Scientist: The target is the N-terminal SAM-like domain of a phage integrase from Geodermatophilus: MTVAAWSEQWLAAQTGIKPSTRYRYGSLLRTHVLPLWGRYRLADVTHAEVAAWVASLRSKASAPSTVRQAHRVFSLLLELAVRDGRIPAIRPPAFPCRG

The starting binder is a nanobody, numbered sequentially along its chain: QVQLVESGGGVVQPGRSLRLSCAASGSISSIIIMGWYRQAPGKQRELVASIFTRLGGTNYADSVKGRFTISRDNSKNTMYLQMNSLKPEDTAVYYCYAVAARSGSYDYGDFYQYWGQGTQVTVSS

Computed backbone of the complex, before any changes:
């Protein structure tokens, strides 16, 4: 299963959020997450590559809060993938939120 | 610890092709992402393409998708940007870019960013 396919299922599973939040999550995924990660198989995602990706977002003219939000959305979808048994629980810990 | 040297820029007519190269040296095993940015006069630097070194996942700006291809050779020390169907809008200084881990750490503050000096690409009739 690809990150793109999983992100659609993840977004649909967000049943308790406001419509504006759902739109914001979709925008972050489309703009910042899926261009790079969308064709990756979910099991091929590594902590090191996610961390390097976050560092690369800081080199763009993106606002620091946008970087944090994009990383958080990606981390949330990966955490659900672990809980649903789609990737091993032994992969690296939840991706850190450091600023 | 990482040096990046671009080459392959030049002046070409619209519709023609160029191939940019970026030679990496130093602590190249620590590089996780490589890519290309470009900057036209009076504009901000923008991402053109990037590639992950482990599995080769790629990303492209919409303006170049289908025309440009990023790749690495089997030795993993040189990255290329094949630029086909060039347009005047592609005129810019192209910079090679890399993200490398410090000392094998994977925390966010443990990455270095490296830039080449740039190579000029001019698309003009």
């Amino acid at each position: 299963m690809t990150v793109a396919a999983w992100s659609e299922q993840w977004l649909a599973a967000q049943t308790g959020i406001k419509p504006s939040t759902r739109y914001r999550y979709g925008s972050l995924l489309r703009t910042h997450v899926l261009p790079l990660w969308g064709r990756y198989r979910l099991a091929d995602v590594t902590h090191a590559e996610v961390a390097a990706w976050v560092a690369s977002l800081r080199s763009k003219a993106s606002a620091p809060s946008t970087v944090r939000q994009a990383h958080r959305v990606f981390s949330l979808l990966l955490e659900l993938a672990v809980r649903d048994g789609r990737i091993p629980a032994i992969r690296p810990p939840a991706f850190p939120c450091r600023g | 610890q990482v040096q990046l040297v671009e080459s392959g820029g030049g002046v070409v007519q619209p519709g023609r092709s160029l191939r940019l190269s970026c030679a990496a040296s130093g602590s190249i095993s620590s590089i996780i992402i490589m890519g290309w940015y470009r900057q036209a006069p009076g504009k901000q630097r923008e991402l053109v393409a990037s590639i992950f070194t482990r599995l080769g996942g790629t990303n492209y700006a919409d303006s170049v998708k289908g025309r440009f291809t990023i790749s690495r050779d089997n030795s993993k020390n040189t990255m290329y940007l094949q630029m086909n169907s060039l347009k005047p809008e592609d005129t810019a200084v192209y910079y090679c870019y890399a993200v490398a881990a410090r000392s094998g750490s994977y925390d966010y503050g443990d990455f270095y960013q490296y830039w080449g000096q740039g190579t000029q690409v001019t698309v003009s009739s």

Colleague: All structures and outcomes here come from comparing computed predictions, and none is measured.

Scientist: The binder's N59, in CDR2, rests against target L36. What happens to binding when it carries N59E?

Colleague: Predicted binding improves. The glutamate keeps the L36 contact and adds a salt bridge to target K60, which probably explains the gain, even as binder R54 stops packing against target E49. N59E is carried forward.

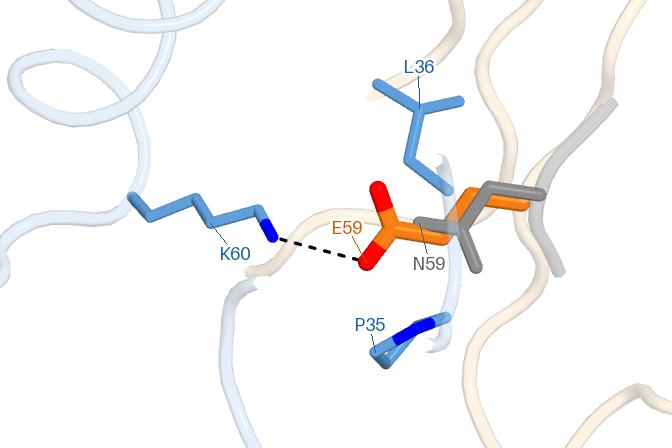
N59E beside target P35, L36 and K60, with the old side chain in gray, the new one in orange and target residues in blue. Throughout, dashed lines are the polar contacts of just the one model drawn; the text goes by what most predictions agree on, which may be fewer bonds.

Scientist: Binder I33 touches target A52, L55 lies against target Y40 and D44, and E59 pairs with target K60. Would I33L/L55G/E59Y beat the best design so far?

Colleague: Probably not; it would fall far short, and the model cannot place it reliably on the target. Glycine removes a packing side chain and tyrosine cannot form the salt bridge, but the blame can't be divided among the three substitutions.

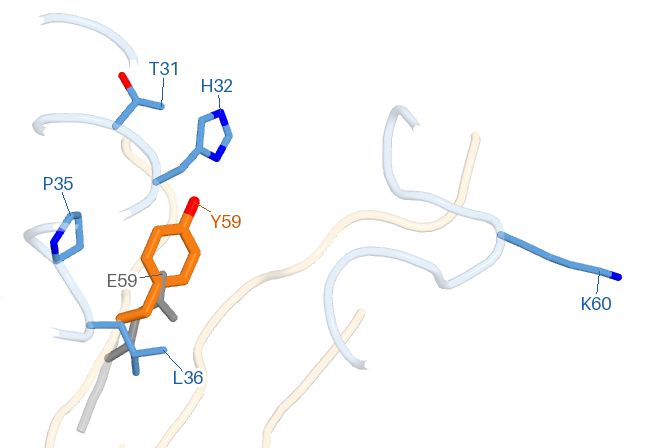
E59Y with target T31, H32, P35, L36 and K60.

Scientist: Binder F52 contacts target L36, W37 and E49, L55 meets target Y40 and D44, and Y108 in CDR3 meets target A55 and R58. Does F52R/L55D/Y108N lose affinity?

Colleague: Yes, a large loss is predicted, with no dependable bound arrangement. Two aromatic rings give way to polar groups, and an aspartate is introduced near the target's acidic D44. Lost packing and charge repulsion could both contribute.

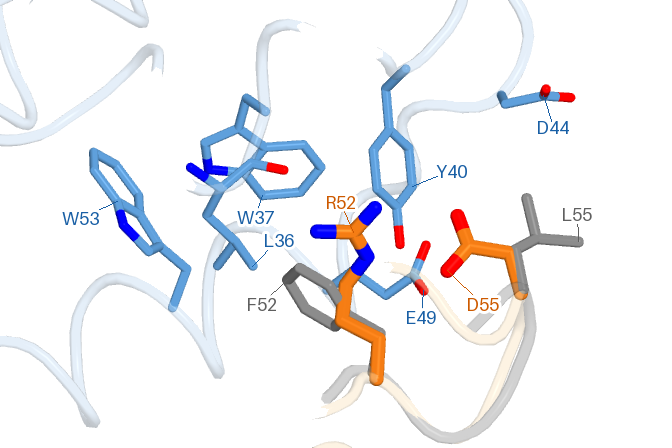
F52R and L55D laid onto the earlier design's pose, with target L36, W37, Y40, D44, E49 and W53.

Scientist: Back to binder E59, which touches target L36 and K60. Does E59H enhance affinity over the best design so far?

Colleague: No, predicted affinity is diminished. Histidine sits against target P35 and L36, and binder R54 regains its packing with target E49, but the bridge to K60 is gone. The negative charge seems to be worth more than that added packing.

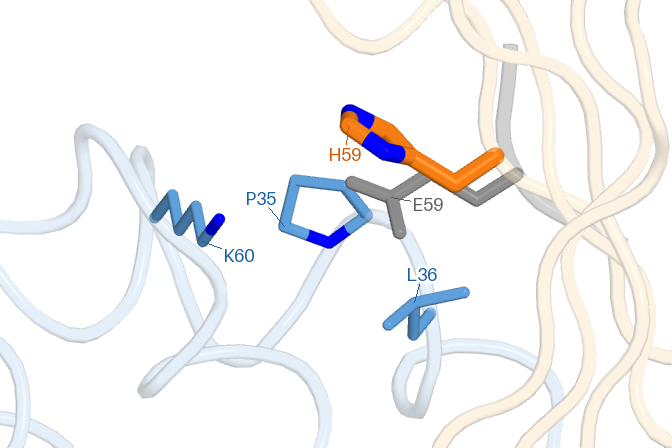
E59H near target P35, L36 and K60.

Scientist: Binder R54 hydrogen-bonds to the backbone of target D44 and forms a salt bridge with E49. Binder T58 only grazes target P35, L36 and R39, while Y108 touches target A55 and hydrogen-bonds to R58. Assess whether R54G/T58S/Y108R damages binding.

Colleague: It does; modelled binding suffers badly, and no convincing complex emerges. Glycine cannot make R54's polar contacts, and an arginine at 108 might be repelled by target R58. Neither explanation is tested separately.

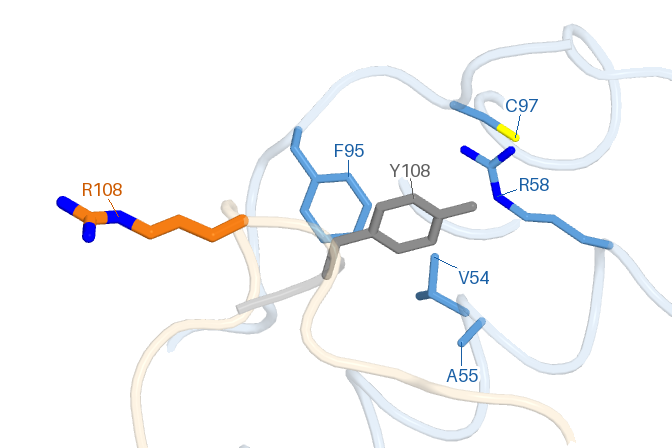
Y108R laid onto the earlier design's pose, with target V54, A55, R58, F95 and C97.

Scientist: The ring of binder F52 sits among target L36, W37 and E49. What happens to binding with F52Y alone?

Colleague: It is predicted to deteriorate sharply, and the binder's placement becomes uncertain. Tyrosine adds only a hydroxyl, so this partly hydrophobic site may lack either room for it or a suitable hydrogen-bond partner to repay the cost of burying it.

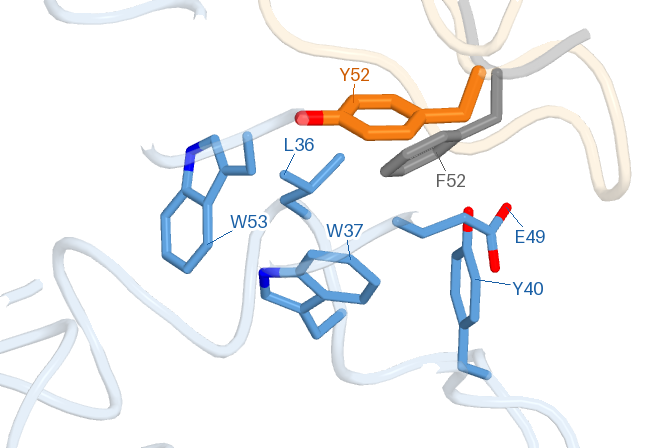
F52Y among target L36, W37, Y40, E49 and W53.

Scientist: In CDR1, I32 touches target A48, E49 and A52. If the I32Y design were built, would it beat the best design so far?

Colleague: Most likely yes, by a wide predicted margin. Tyrosine lies over target A48 and A52, whose small side chains plausibly leave room for a broad ring on the helix. CDR3 gains contacts too: Y106 packs against target H47, and Y108 touches target A51 and hydrogen-bonds to H71. Some of the benefit may therefore be indirect. I32Y joins N59E in the best design so far.

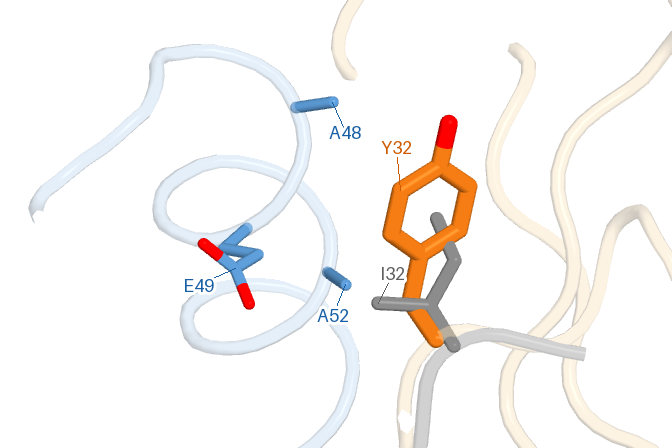
I32Y beside target A48, E49 and A52.

Scientist: Binder L55, in CDR2, leans on target Y40 and D44. Does L55K lose affinity?

Colleague: Yes, the prediction is a loss. Lysine keeps both neighbours, but binder R54 loses its hydrogen bond to target D44 and its salt bridge to E49, and framework L47 leaves target K60. A second positive charge next to R54 may unsettle the loop in this design.

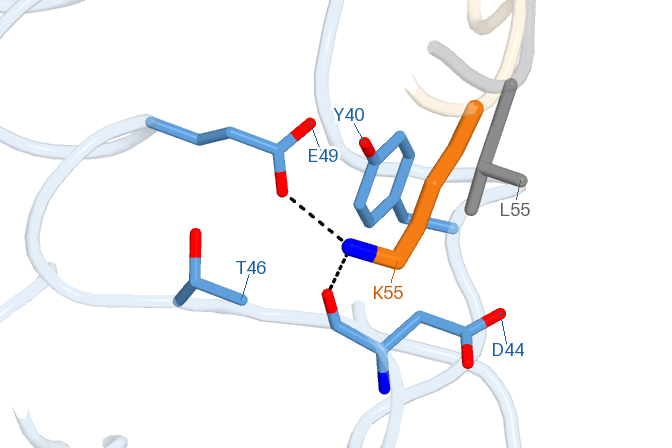
L55K with target Y40, D44, T46 and E49.

Scientist: D107 in CDR3 has no lasting contact with the target. Does D107R show enhanced affinity?

Colleague: No, computed affinity is comparable. Arginine finds no steady partner either, which probably explains why reversing the charge matters so little. The binder keeps D107.

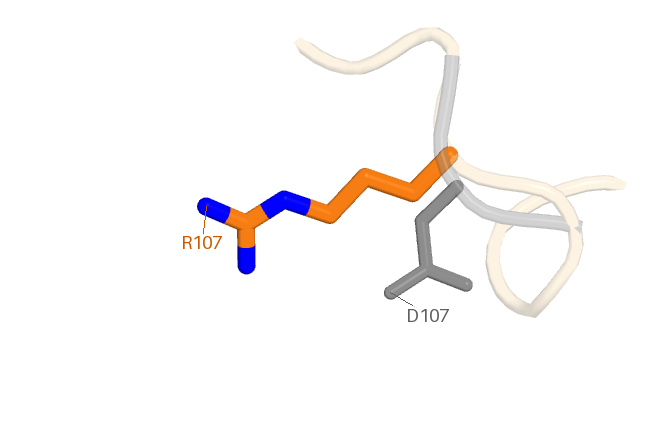
D107R, with no target residue close enough to be drawn.

Scientist: Binder G104, like D107, makes no regular target contact, whereas L55 touches target Y40 and D44. Assess whether L55K/G104S/D107R damages binding.

Colleague: It does; binding is expected to suffer. K55 forms a salt bridge with target D44, while S104 and R107 stay unengaged. Binder Y32 and F52 gain contacts with target E49 and W53 respectively, but framework Y37 and L47 both let go of target K60. Those losses may outweigh the gains.

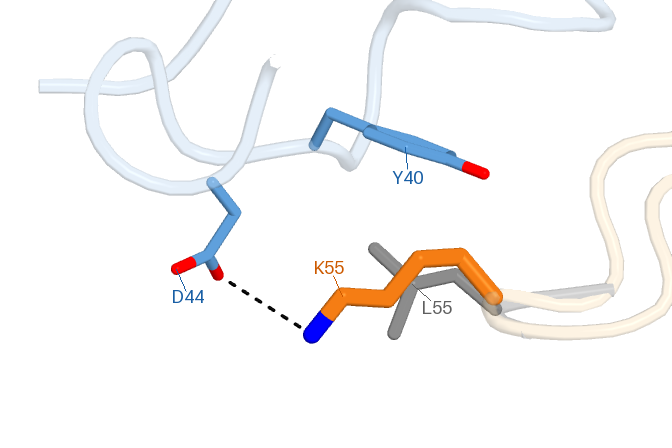
L55K near target Y40 and D44, with the old binder laid onto the new pose.

Scientist: Binder E59 now rests on target P35 and L36 as well as bridging to K60. What happens to binding with E59V?

Colleague: Predicted binding deteriorates greatly. Valine retains only the L36 contact. Framework Y37 also loses its hydrogen bond to the backbone of target K60, and contacts shift in CDR1 and CDR2. Together with the histidine and the original asparagine, this suggests that the position favors an acid able to pair with K60.

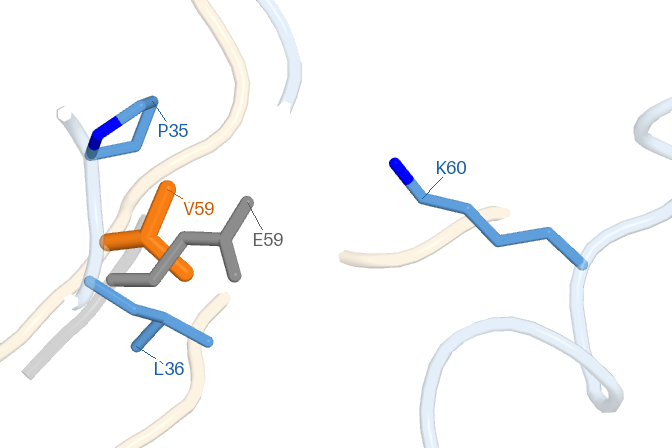
E59V beside target P35, L36 and K60.

Scientist: Binder Y32 covers target A48 and A52, and F52 meets target L36, W37, Y40 and E49. Binder Y97 touches target S56 and hydrogen-bonds to S59. Would Y32L/F52P/Y97F outdo the best design so far?

Colleague: Probably not; the prediction puts it far behind, without a trustworthy docking position. Rings disappear at 32 and 52, proline may distort CDR2, and phenylalanine lacks Y97's hydrogen-bonding hydroxyl. Any of these could contribute.

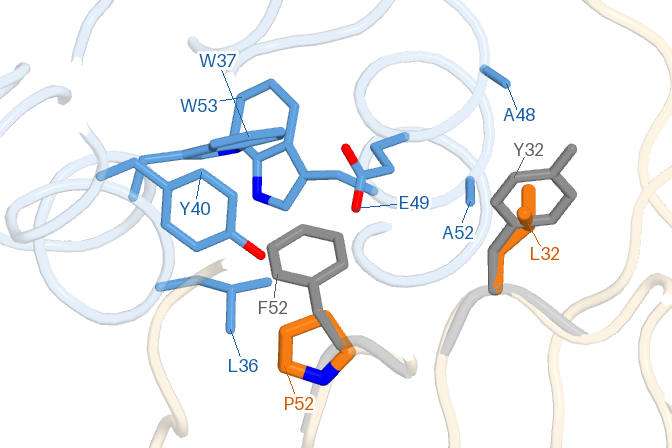
Y32L and F52P laid onto the earlier design's pose, with target L36, W37, Y40, A48, E49, A52 and W53.

Scientist: Take binder L55 beside target Y40 and D44, Y97 beside target S56 and S59, and the uncontacted G104. Does L55K/Y97Q/G104S lose affinity?

Colleague: Yes, a great deal of predicted affinity is lost. K55 bridges to target D44, and Q97 keeps a hydrogen bond to target S59 without the ring's packing. Binder Y37 loses target K60, F52 trades target E49 for W53, and Y32 picks up E49. Weaker framework contact may matter, though the contacts don't explain so large a drop.

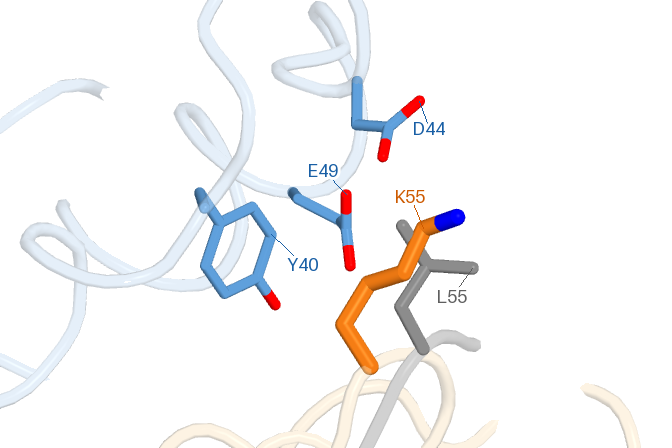
L55K with target Y40, D44 and E49.

Scientist: What about changing only binder Y97, with its contacts to target S56 and S59? Does Y97Q enhance affinity?

Colleague: No, it is predicted to be comparable. Glutamine still hydrogen-bonds to target S59, though the packing goes, as does binder Y37's bond to the K60 backbone. The ring seems dispensable here, so Y97Q alone doesn't account for the previous drop. Y97 stays.

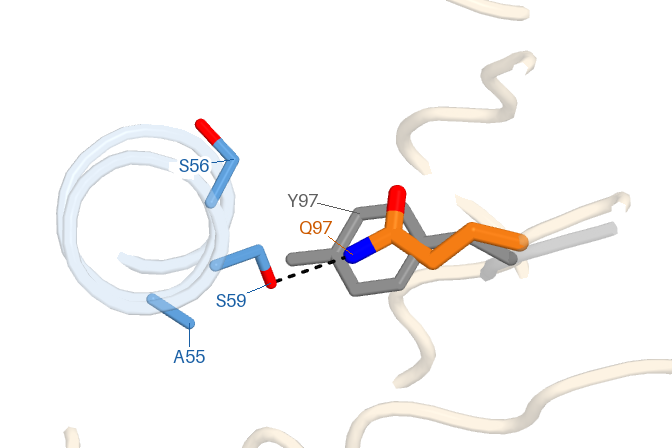
Y97Q near target A55, S56 and S59.

Scientist: G57 in CDR2 just brushes target L36 and Y40. Assess whether G57Y damages binding.

Colleague: It doesn't; modelled binding is stable. Tyrosine lies against target R39 and Y40 and hydrogen-bonds to D44 and the R41 backbone. However, binder I33 loses target W53 and L55 loses target Y40, so gains and losses may cancel. The substitution isn't kept.

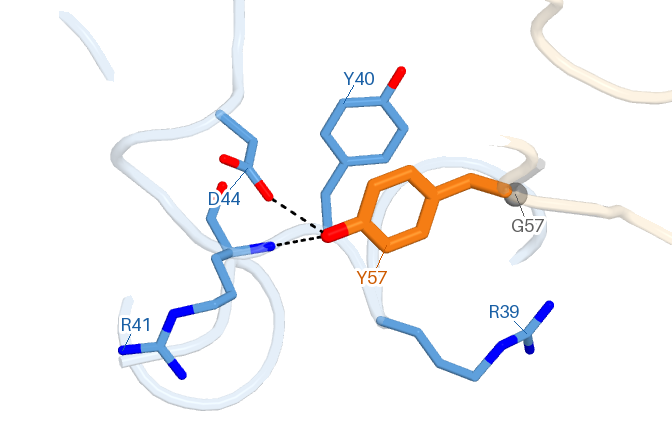
G57Y with target R39, Y40, R41 and D44.

Scientist: Binder Q113 hydrogen-bonds to target S59 and the A55 backbone, G109 has no steady partner, and L55 still touches target Y40 and D44. What happens to binding with L55K/G109D/Q113A?

Colleague: It is expected to improve, making this the best design so far, with all three substitutions kept. K55 packs against the same two residues, D109 makes no lasting contact, and A113 scarcely reaches target S59. Binder Y37, Y106 and W115 each lose an interaction, so the contacts don't explain the gain. Since L55K alone is unfavorable, the benefit presumably depends on one or both CDR3 substitutions.

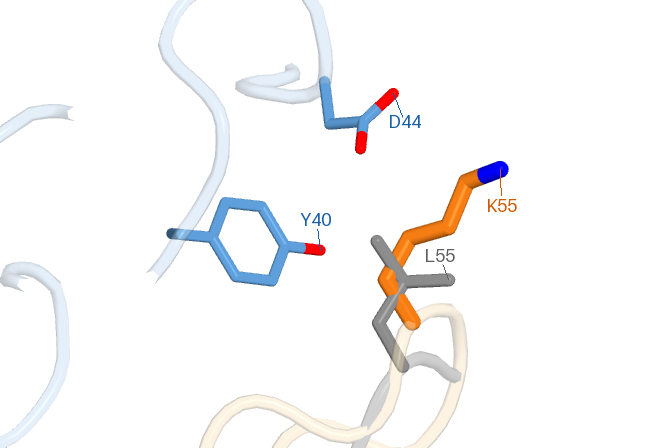
L55K beside target Y40 and D44.

Scientist: In this design, binder F52 still meets target L36, W37, Y40 and E49. If F52Y were built on it, would that bind better?

Colleague: Probably not; it is predicted to fall far short. Tyrosine keeps target L36, W37 and E49 but loses Y40. Binder R54 loses its bonds to target D44 and E49, and I33 leaves target W53. New contacts from binder Y32, Y37 and R45 apparently don't compensate. The hydroxyl seems poorly tolerated in both backgrounds.

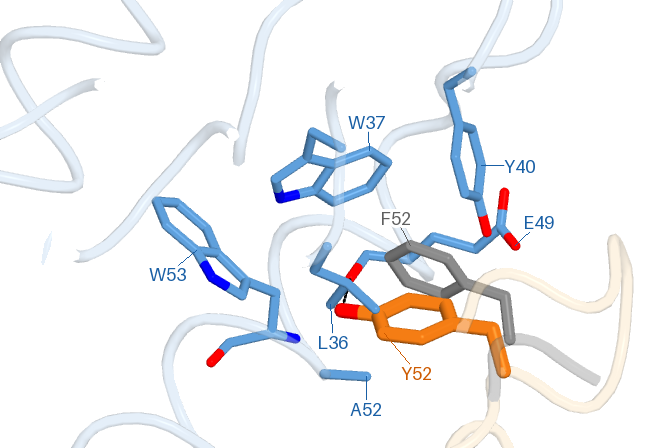
F52Y among target L36, W37, Y40, E49, A52 and W53.

Scientist: Binder Y97 now only skims target S56. Does Y97R lose affinity?

Colleague: Yes, computed affinity falls, even though arginine packs against target S56 and hydrogen-bonds to both S56 and S59. These contacts don't account for the loss. One possibility is that confining a flexible, charged side chain without an acidic partner costs more than the bonds return.

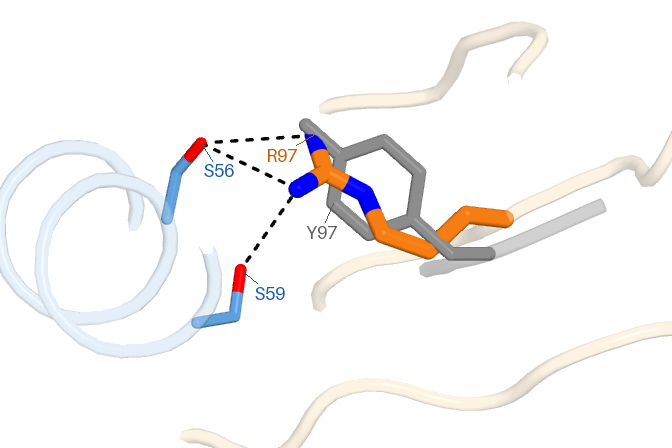
Y97R beside target S56 and S59.

Scientist: Which design is best overall?

Colleague: The one carrying I32Y/L55K/N59E/G109D/Q113A. It is predicted to bind far better than the starting nanobody, with a confidently modelled interface.

Its sequence is: QVQLVESGGGVVQPGRSLRLSCAASGSISSIYIMGWYRQAPGKQRELVASIFTRKGGTEYADSVKGRFTISRDNSKNTMYLQMNSLKPEDTAVYYCYAVAARSGSYDYDDFYAYWGQGTQVTVSS

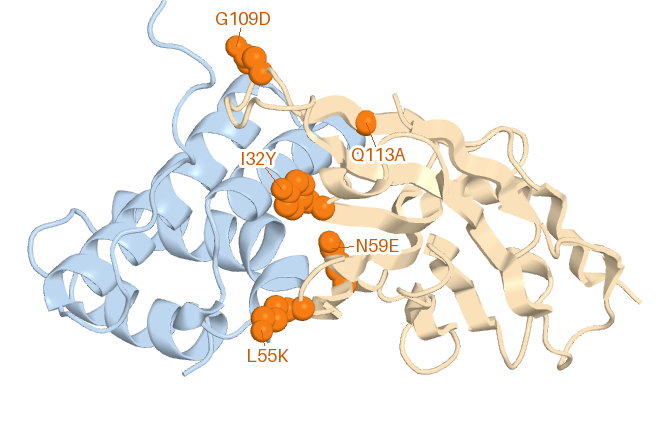
The whole final complex, with the target in pale blue, the binder in pale orange and side chains that differ from the start as orange spheres.

Scientist: So what does this target want from a binder?

Colleague: The predictions favor aromatic rings along its alanine-rich helix. Binder Y32 covers target A48 and A52 and has the clearest support. Binder Y106, Y108 and F111 extend that cover around target H47, A48 and A51, with Y108 also hydrogen-bonding to target H71, although none of those three is tested alone.

In CDR2, they favor phenylalanine at 52 against target L36, W37, Y40 and E49, and glutamate at 59 opposite target K60. Arginine at 54 also looks worth keeping for its bonds to target D44 and E49. Lysine at 55 is favored only alongside G109D/Q113A.

They argue against adding a hydroxyl at binder position 52, removing the acid at 59 or putting arginine at 97. D107R, Y97Q and G57Y are each tolerated without benefit. A new hydrogen bond or salt bridge does not by itself improve predicted binding, so weigh it against what the rest of the interface gives up.